Client: What surface of the fungal oxidase ustYa does this 63-residue minibinder cover?

Target: MSRVFEYDESYGDPWNKSNAIWRSLIPRHGGFFNHPTIAPDRSVFSVFHQLHCLDGMRRGYWAFYNAMNEQVVLEEENMQPLLTPMHFKHCVDYLRQGLMCRPDLTLEILNPAGMGVEGFGTEHTCKNWGELTTFVKAWETWGRD

Starting binder: SEKTKEELKQALIKLLLEDFPMSPEERAEFEEAVEEMVEREFNGELDDDDDDDDEDEEEEERL

In silico complex, binder last:
Amino acid sequence: MSRVFEYDESYGDPWNKSNAIWRSLIPRHGGFFNHPTIAPDRSVFSVFHQLHCLDGMRRGYWAFYNAMNEQVVLEEENMQPLLTPMHFKHCVDYLRQGLMCRPDLTLEILNPAGMGVEGFGTEHTCKNWGELTTFVKAWETWGRD
Amino acid sequence: SEKTKEELKQALIKLLLEDFPMSPEERAEFEEAVEEMVEREFNGELDDDDDDDDEDEEEEERL
């Protein structure tokens, strides 16, 4: 389907404001499902893992930004798993590979007045997110009826 | 709406067959499962479960 990327600042906001919005992107069981044909073992589509990684990096940024402003030391042994350096490295590499594996070849036109590209306002060809989440929700509890 | 059911069925088949090559037998089973899923969705049989837990997402992120 065609979709124009439009900036939505709420996805970049601090913890308290955007956590609920990010949770709404992923089905309630984390995107895990079983399916007799395509996922006989409990599985998750890679894109939900990617979104979880990106959300974790957003949360980590704001945690360290706030700690800097409050002059609080965050100790690694007390960090939530998603905030640890090990998880951050995992997420960076996983997202890098995901972007390279299925590259978005949409052309973004150089901004004639400035350096770089706007990005937002460009039309992309996308899978339908609603159809994908409808499928996953229907199979989250397969075999429990 | 039966038009909406058929549209959803075809959309789901297209969505997944592009990325999941199947034998003819697997494809037939998949398409039947899609039809059953669509019927349940329109009958409201796929309502919320009480199994949701935020911790499931973090278990998936373990190295």

Consultant: Mainly a target helix bearing E131, L132, F135 and W139, plus nearby loops. The binder's first two helices lay hydrophobic side chains there, while its E18 and D19 pair with the target's K127, and D19 also with R102. All structures and binding outcomes here are computed from models, not measured.

Client: Can you tell me whether D19→E + E60→Y damages the interface?

Consultant: No, it likely benefits binding, and this mutant becomes the running best. In the first helix, E19 keeps the salt bridges to the target's R102 and K127. In the third, E60 only grazes the target's F32, whereas Y60 rests against R23, I26, G30 and H52. The binder repositions, and its D56 and E59 gain hydrogen bonds to the target's H29. Neither replacement can take sole credit.

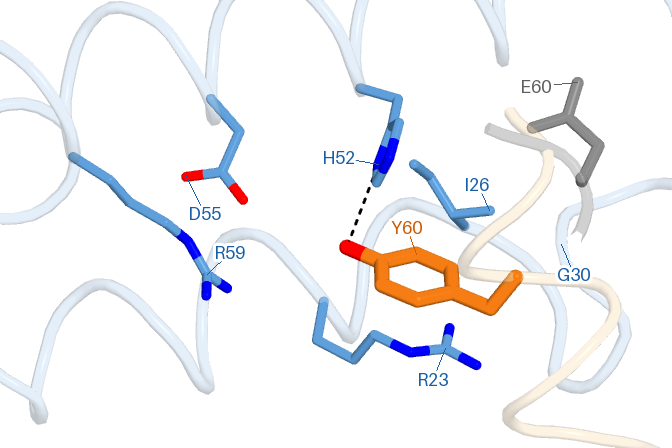
E60→Y near target R23, I26, G30 and H52, with the old binder overlaid on the new pose, the old side chain gray, the new orange and target residues blue. Each close-up shows one of several predicted models, with close polar atoms joined by dashes; the text counts only contacts that most of the models share.

Client: Does the E18→S + E19→R + F30→H + E59→I mutant bind less well than the running best?

Consultant: Yes, far less well by prediction, with no reliable placement on the target. The replacements remove the acids facing the target's K127, R102 and R42, and put a more polar ring where the binder's F30 meets the target's H35 and F135. Any of these could matter.

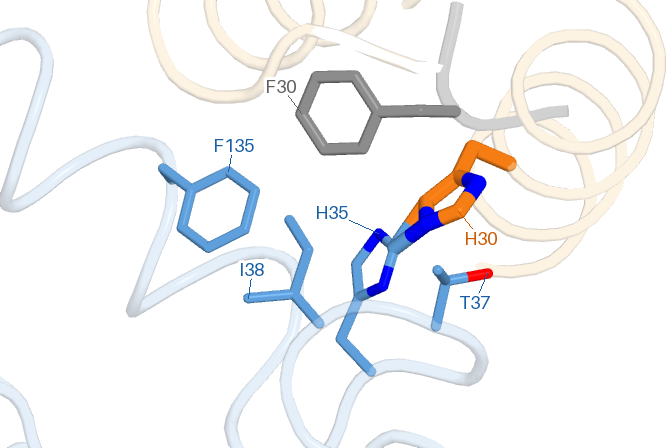
F30→H beside target H35, T37, I38 and F135.

Client: True or false: with L15→I + E57→D + E59→L + Y60→K, the binder no longer binds as well as the running best.

Consultant: True, predicted binding falls sharply, and the pose becomes uncertain. The binder's L15 sits against the target's K127, E131 and L132, where isoleucine's different branching may fit poorly. But the third helix also gives up its aromatic ring and E59's polar links to the target's H29 and R42, so the cause is unresolved. E57 has little contact to lose.

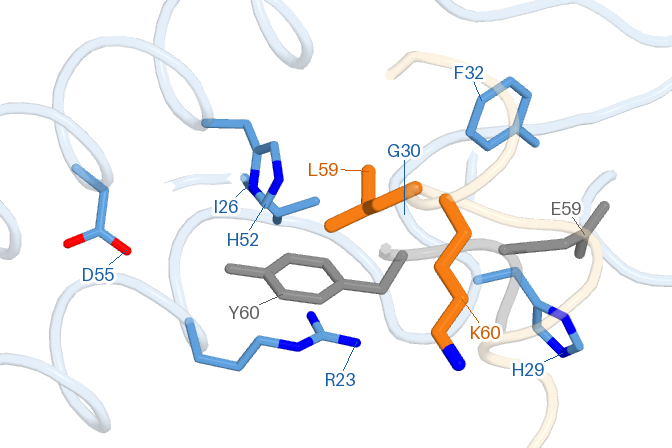
Y60→K and E59→L, overlaid on the earlier pose, near target R23, I26, H29, F32 and H52.

Client: Could you assess whether L15→A + D49→S makes a better or a worse binder?

Consultant: A much worse one, the model predicts, with no dependable pose. The binder's loop residue D49 only brushes the target's R28, so suspicion falls on L15: alanine is probably too short to cover the target's L132 and the stems of K127 and E131.

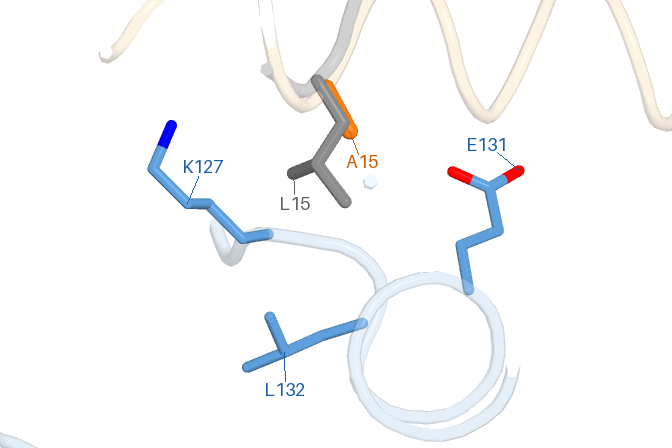
L15→A facing target K127, E131 and L132.

Client: What's the verdict on A33→M?

Consultant: Very favourable: predicted binding improves greatly, and M33 joins the running best. In the binder's second helix, A33 touches only the target's W139. Methionine keeps that contact and reaches H35 and P36 too. Its long, flexible side chain apparently fills space between these rings, outweighing the contact lost between the binder's L16 and the target's F45.

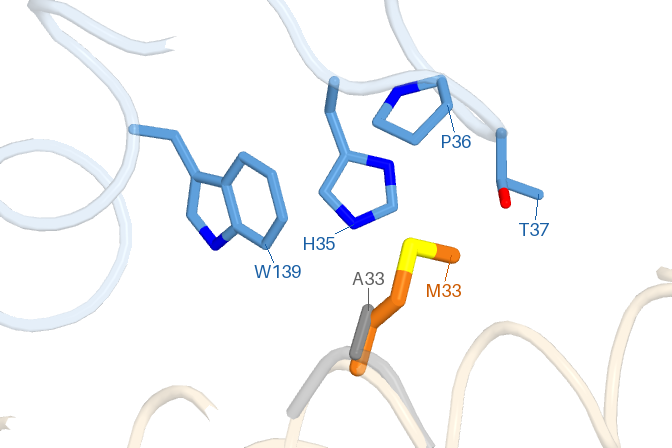
A33→M among target H35, P36, T37 and W139.

Client: Describe the binding consequence of M22→P.

Consultant: Decline, and a steep one in the prediction. M22 lies in the loop between the binder's first two helices, touching the target's T37. With proline, no convincing pose emerges. That small contact hardly explains it; proline's rigid backbone may distort the loop.

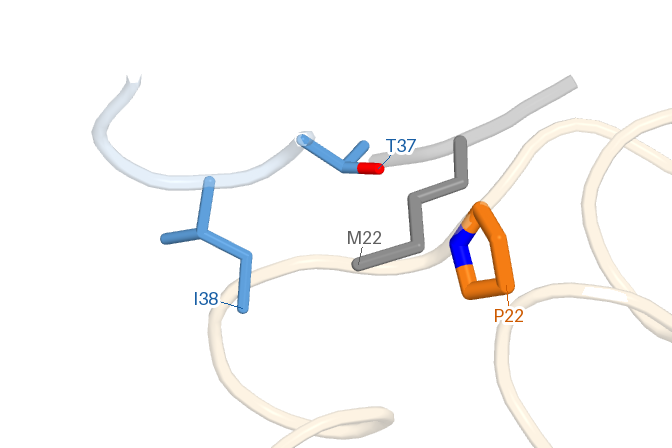
M22→P next to target T37 and I38.

Client: Does E18→R damage the interface?

Consultant: Yes, binding likely suffers badly, and the binder finds no settled position. Its E18 forms a salt bridge with the target's K127, so arginine presumably turns attraction into repulsion.

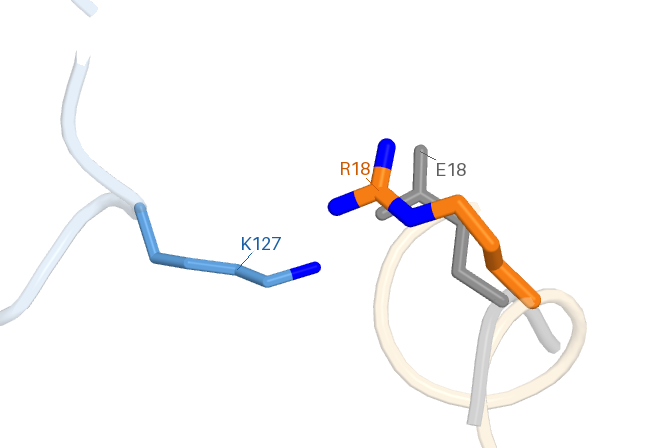
E18→R opposite target K127.

Client: Does the M37→R + E41→M + D56→Q + E59→D mutant bind less well than the running best?

Consultant: No, it is predicted to bind better, and all four replacements carry forward. In the second helix, M37 lies on the target's T134, F135 and A138. R37 instead runs along A138, W139 and W142, hydrogen-bonds to A138's backbone and pairs with D145, suiting a patch that is both aromatic and acidic. The binder's R40 also reaches D145, and M41 meets A138 where E41 has no lasting contact. In exchange, Q56 and D59 give up salt bridges to the target's R28, R42 and R144. The gain belongs to the set.

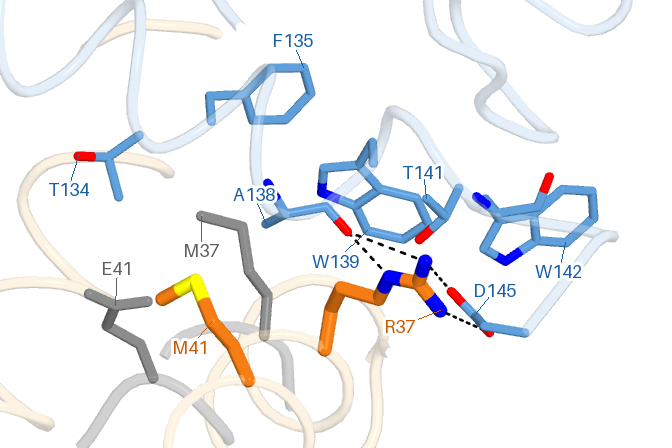
M37→R and E41→M near target A138, W139, W142 and D145.

Client: True or false: with L46→Y + D48→S + D51→S + L63→A, the binder no longer matches the running best.

Consultant: True, it is expected to bind far less well. The binder's terminal L63 nestles among the target's I26, F32, V44, F48, H49 and H52, while alanine holds none of them, plausibly the main loss. In the binder's second loop, though, Y46 loses a backbone hydrogen bond to the target's T141 and S51 loses a hydrogen bond to H29. Position 48 is peripheral, and the whole pose moves.

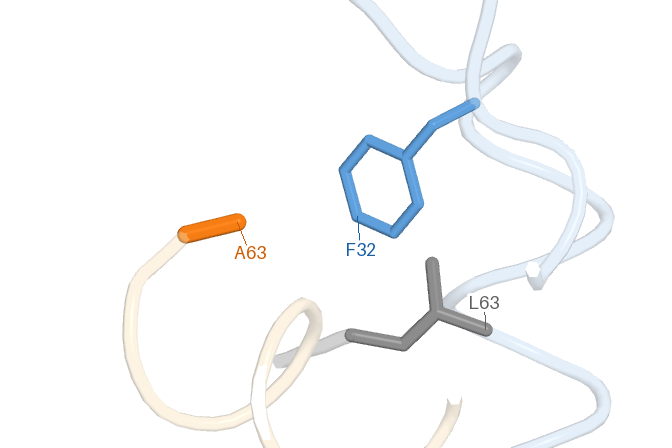
L63→A near target F32, with the old binder overlaid on the new pose.

Client: Would R37→F make a better or a worse binder?

Consultant: A far worse one by prediction, lacking any trustworthy pose. Phenylalanine can neither hydrogen-bond to the target's A138 backbone nor pair with D145. Nonpolar methionine is tolerated here in earlier designs, so the rigid ring's shape may also be at fault.

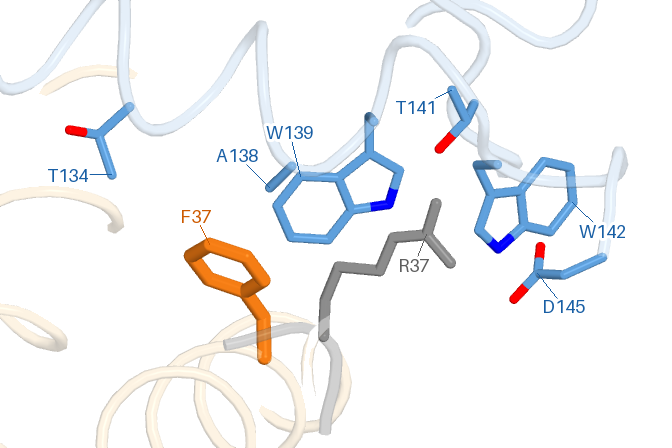
R37→F beside target A138, W139, W142 and D145.

Client: What's the verdict on Y60→E?

Consultant: Neutral. Predicted binding is about unchanged, and the running best keeps Y60. Glutamate abandons tyrosine's contacts with the target's R23, I26 and H52, while the binder's M41 picks up the target's T134. The ring thus seems dispensable in this design, however well placed it looks.

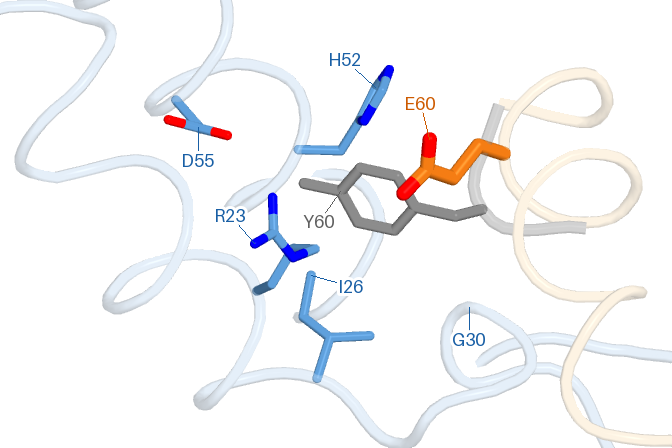
Y60→E near target R23, I26 and H52.

Client: What is the binding consequence of L16→I?

Consultant: None, or nearly so, in the prediction; L16 stays. Both side chains lean from the first helix onto the target's F135, and isoleucine also touches I38. This spot appears to accept either hydrophobic shape.

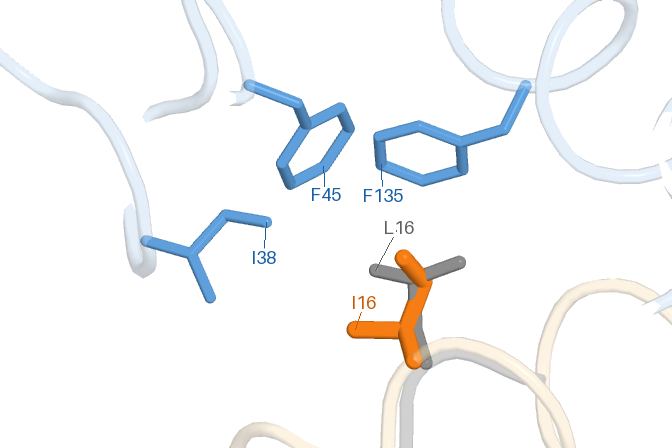
L16→I among target I38, F45 and F135.

Client: Does E19→D + R37→M + L46→D + Y60→W harm the interface?

Consultant: Yes, binding likely suffers. D19 keeps its salt bridges, and in a shifted pose W60 spreads over the target's F32, V44, F48, H49 and H52. However, M37 forfeits arginine's polar bonds, the binder's R40 also leaves the target's D145, and D46 lets go of A138 and T141. Those losses may outweigh anything the larger ring adds.

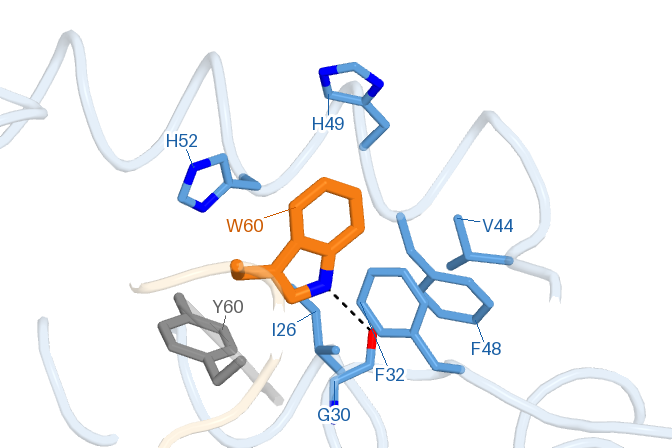
Y60→W among target F32, V44, F48, H49 and H52.

Client: Does the D48→E + D52→L mutant bind less well than the running best?

Consultant: Yes, less well, as modelled. These loop positions make at most fleeting target contact before or after, so direct interactions don't explain it. The effect may travel to the binder's third helix, where E55, Q56 and D59 lose links to the target's R144, R28 and H29, respectively.

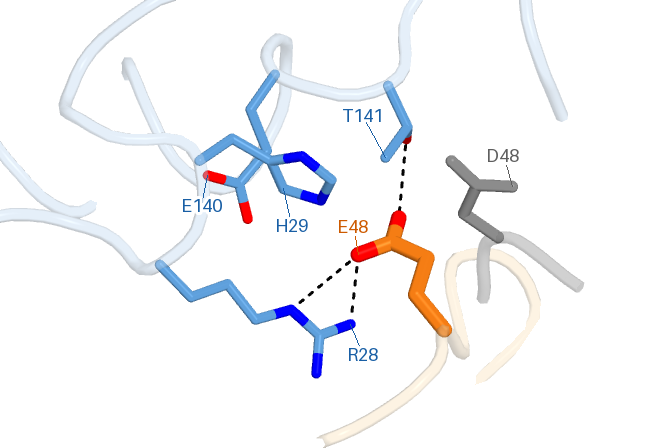
D48→E near target R28, H29, E140 and T141, with the old binder overlaid on the new pose.

Client: True or false: with E19→K + Y60→N, the binder falls short of the running best.

Consultant: True, its predicted binding is weaker. K19 loses the salt bridges to the target's R102 and K127 and brings positive charge close to R102. N60 retains only the target's H52. Since Y60→E alone changes little, the charge reversal is the likelier cause.

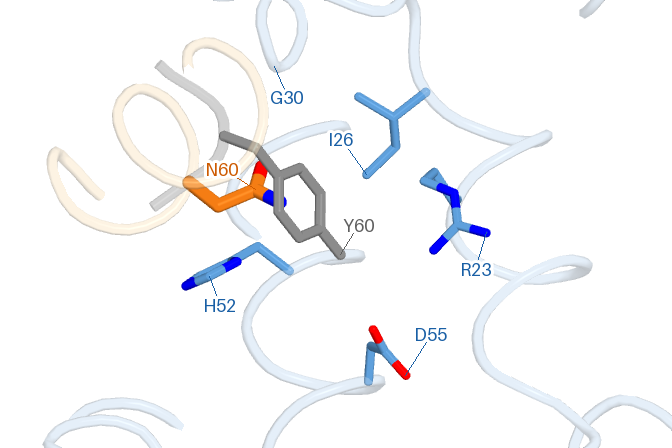
Y60→N near target R23, I26 and H52.

Client: Could you assess whether F30→A + R37→Y + D48→G + L63→M gives a better or a worse binder?

Consultant: A much worse one, by prediction. A30 no longer reaches the target's H35 and F135. Y37 keeps the hydrogen bond to the target's A138 but cannot form the salt bridge with D145. M63 still meets the target's F32, H49 and H52, yet misses I26, V44 and F48. G48 gives up only glancing contacts. Several anchors appear to loosen together.

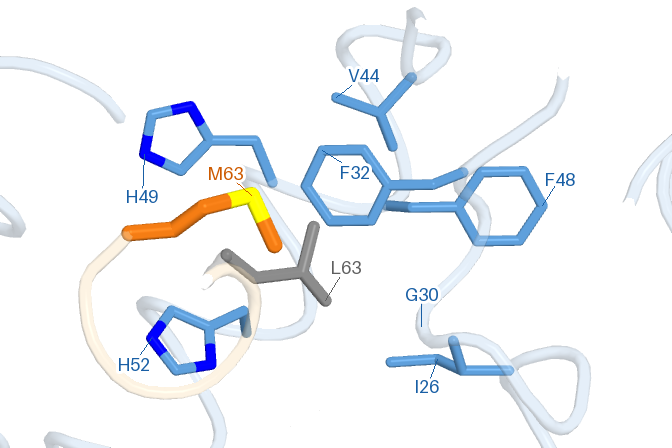
L63→M among target I26, F32, V44, F48, H49 and H52.

Client: Which design is best overall?

Consultant: The one carrying D19→E + A33→M + M37→R + E41→M + D56→Q + E59→D + E60→Y. It is predicted to bind far better than the start, with a confidently modelled interface.

Final binder: SEKTKEELKQALIKLLLEEFPMSPEERAEFEEMVEERVERMFNGELDDDDDDDDEQEEDYERL

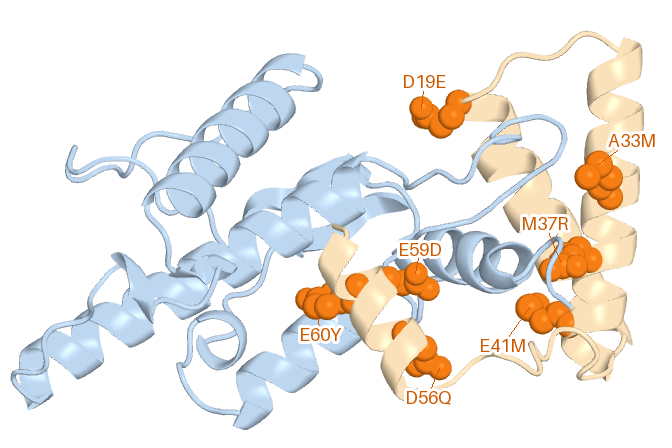
The final complex, with the target pale blue, the binder pale orange and side chains that differ from the start as orange spheres.

Client: What does this target want from a binder?

Consultant: The predictions favor a hydrophobic core with matched charges around it. On the binder, that means leucine at 15 against the target's L132, leucine or isoleucine at 16 and phenylalanine at 30 against F135, and methionine at 33 between H35, P36 and W139. They favor acids at 18 and 19 facing the target's K127 and R102, arginine at 37 reaching D145, and leucine at 63 in the pocket around F48. Position 60 is more forgiving.

The clearest things to avoid are arginine at 18, proline at 22 and phenylalanine at 37. Positive charge at 19, alanine at 15, 30 or 63, and changes to the acidic loop also look unfavourable, though that evidence comes only from combined replacements.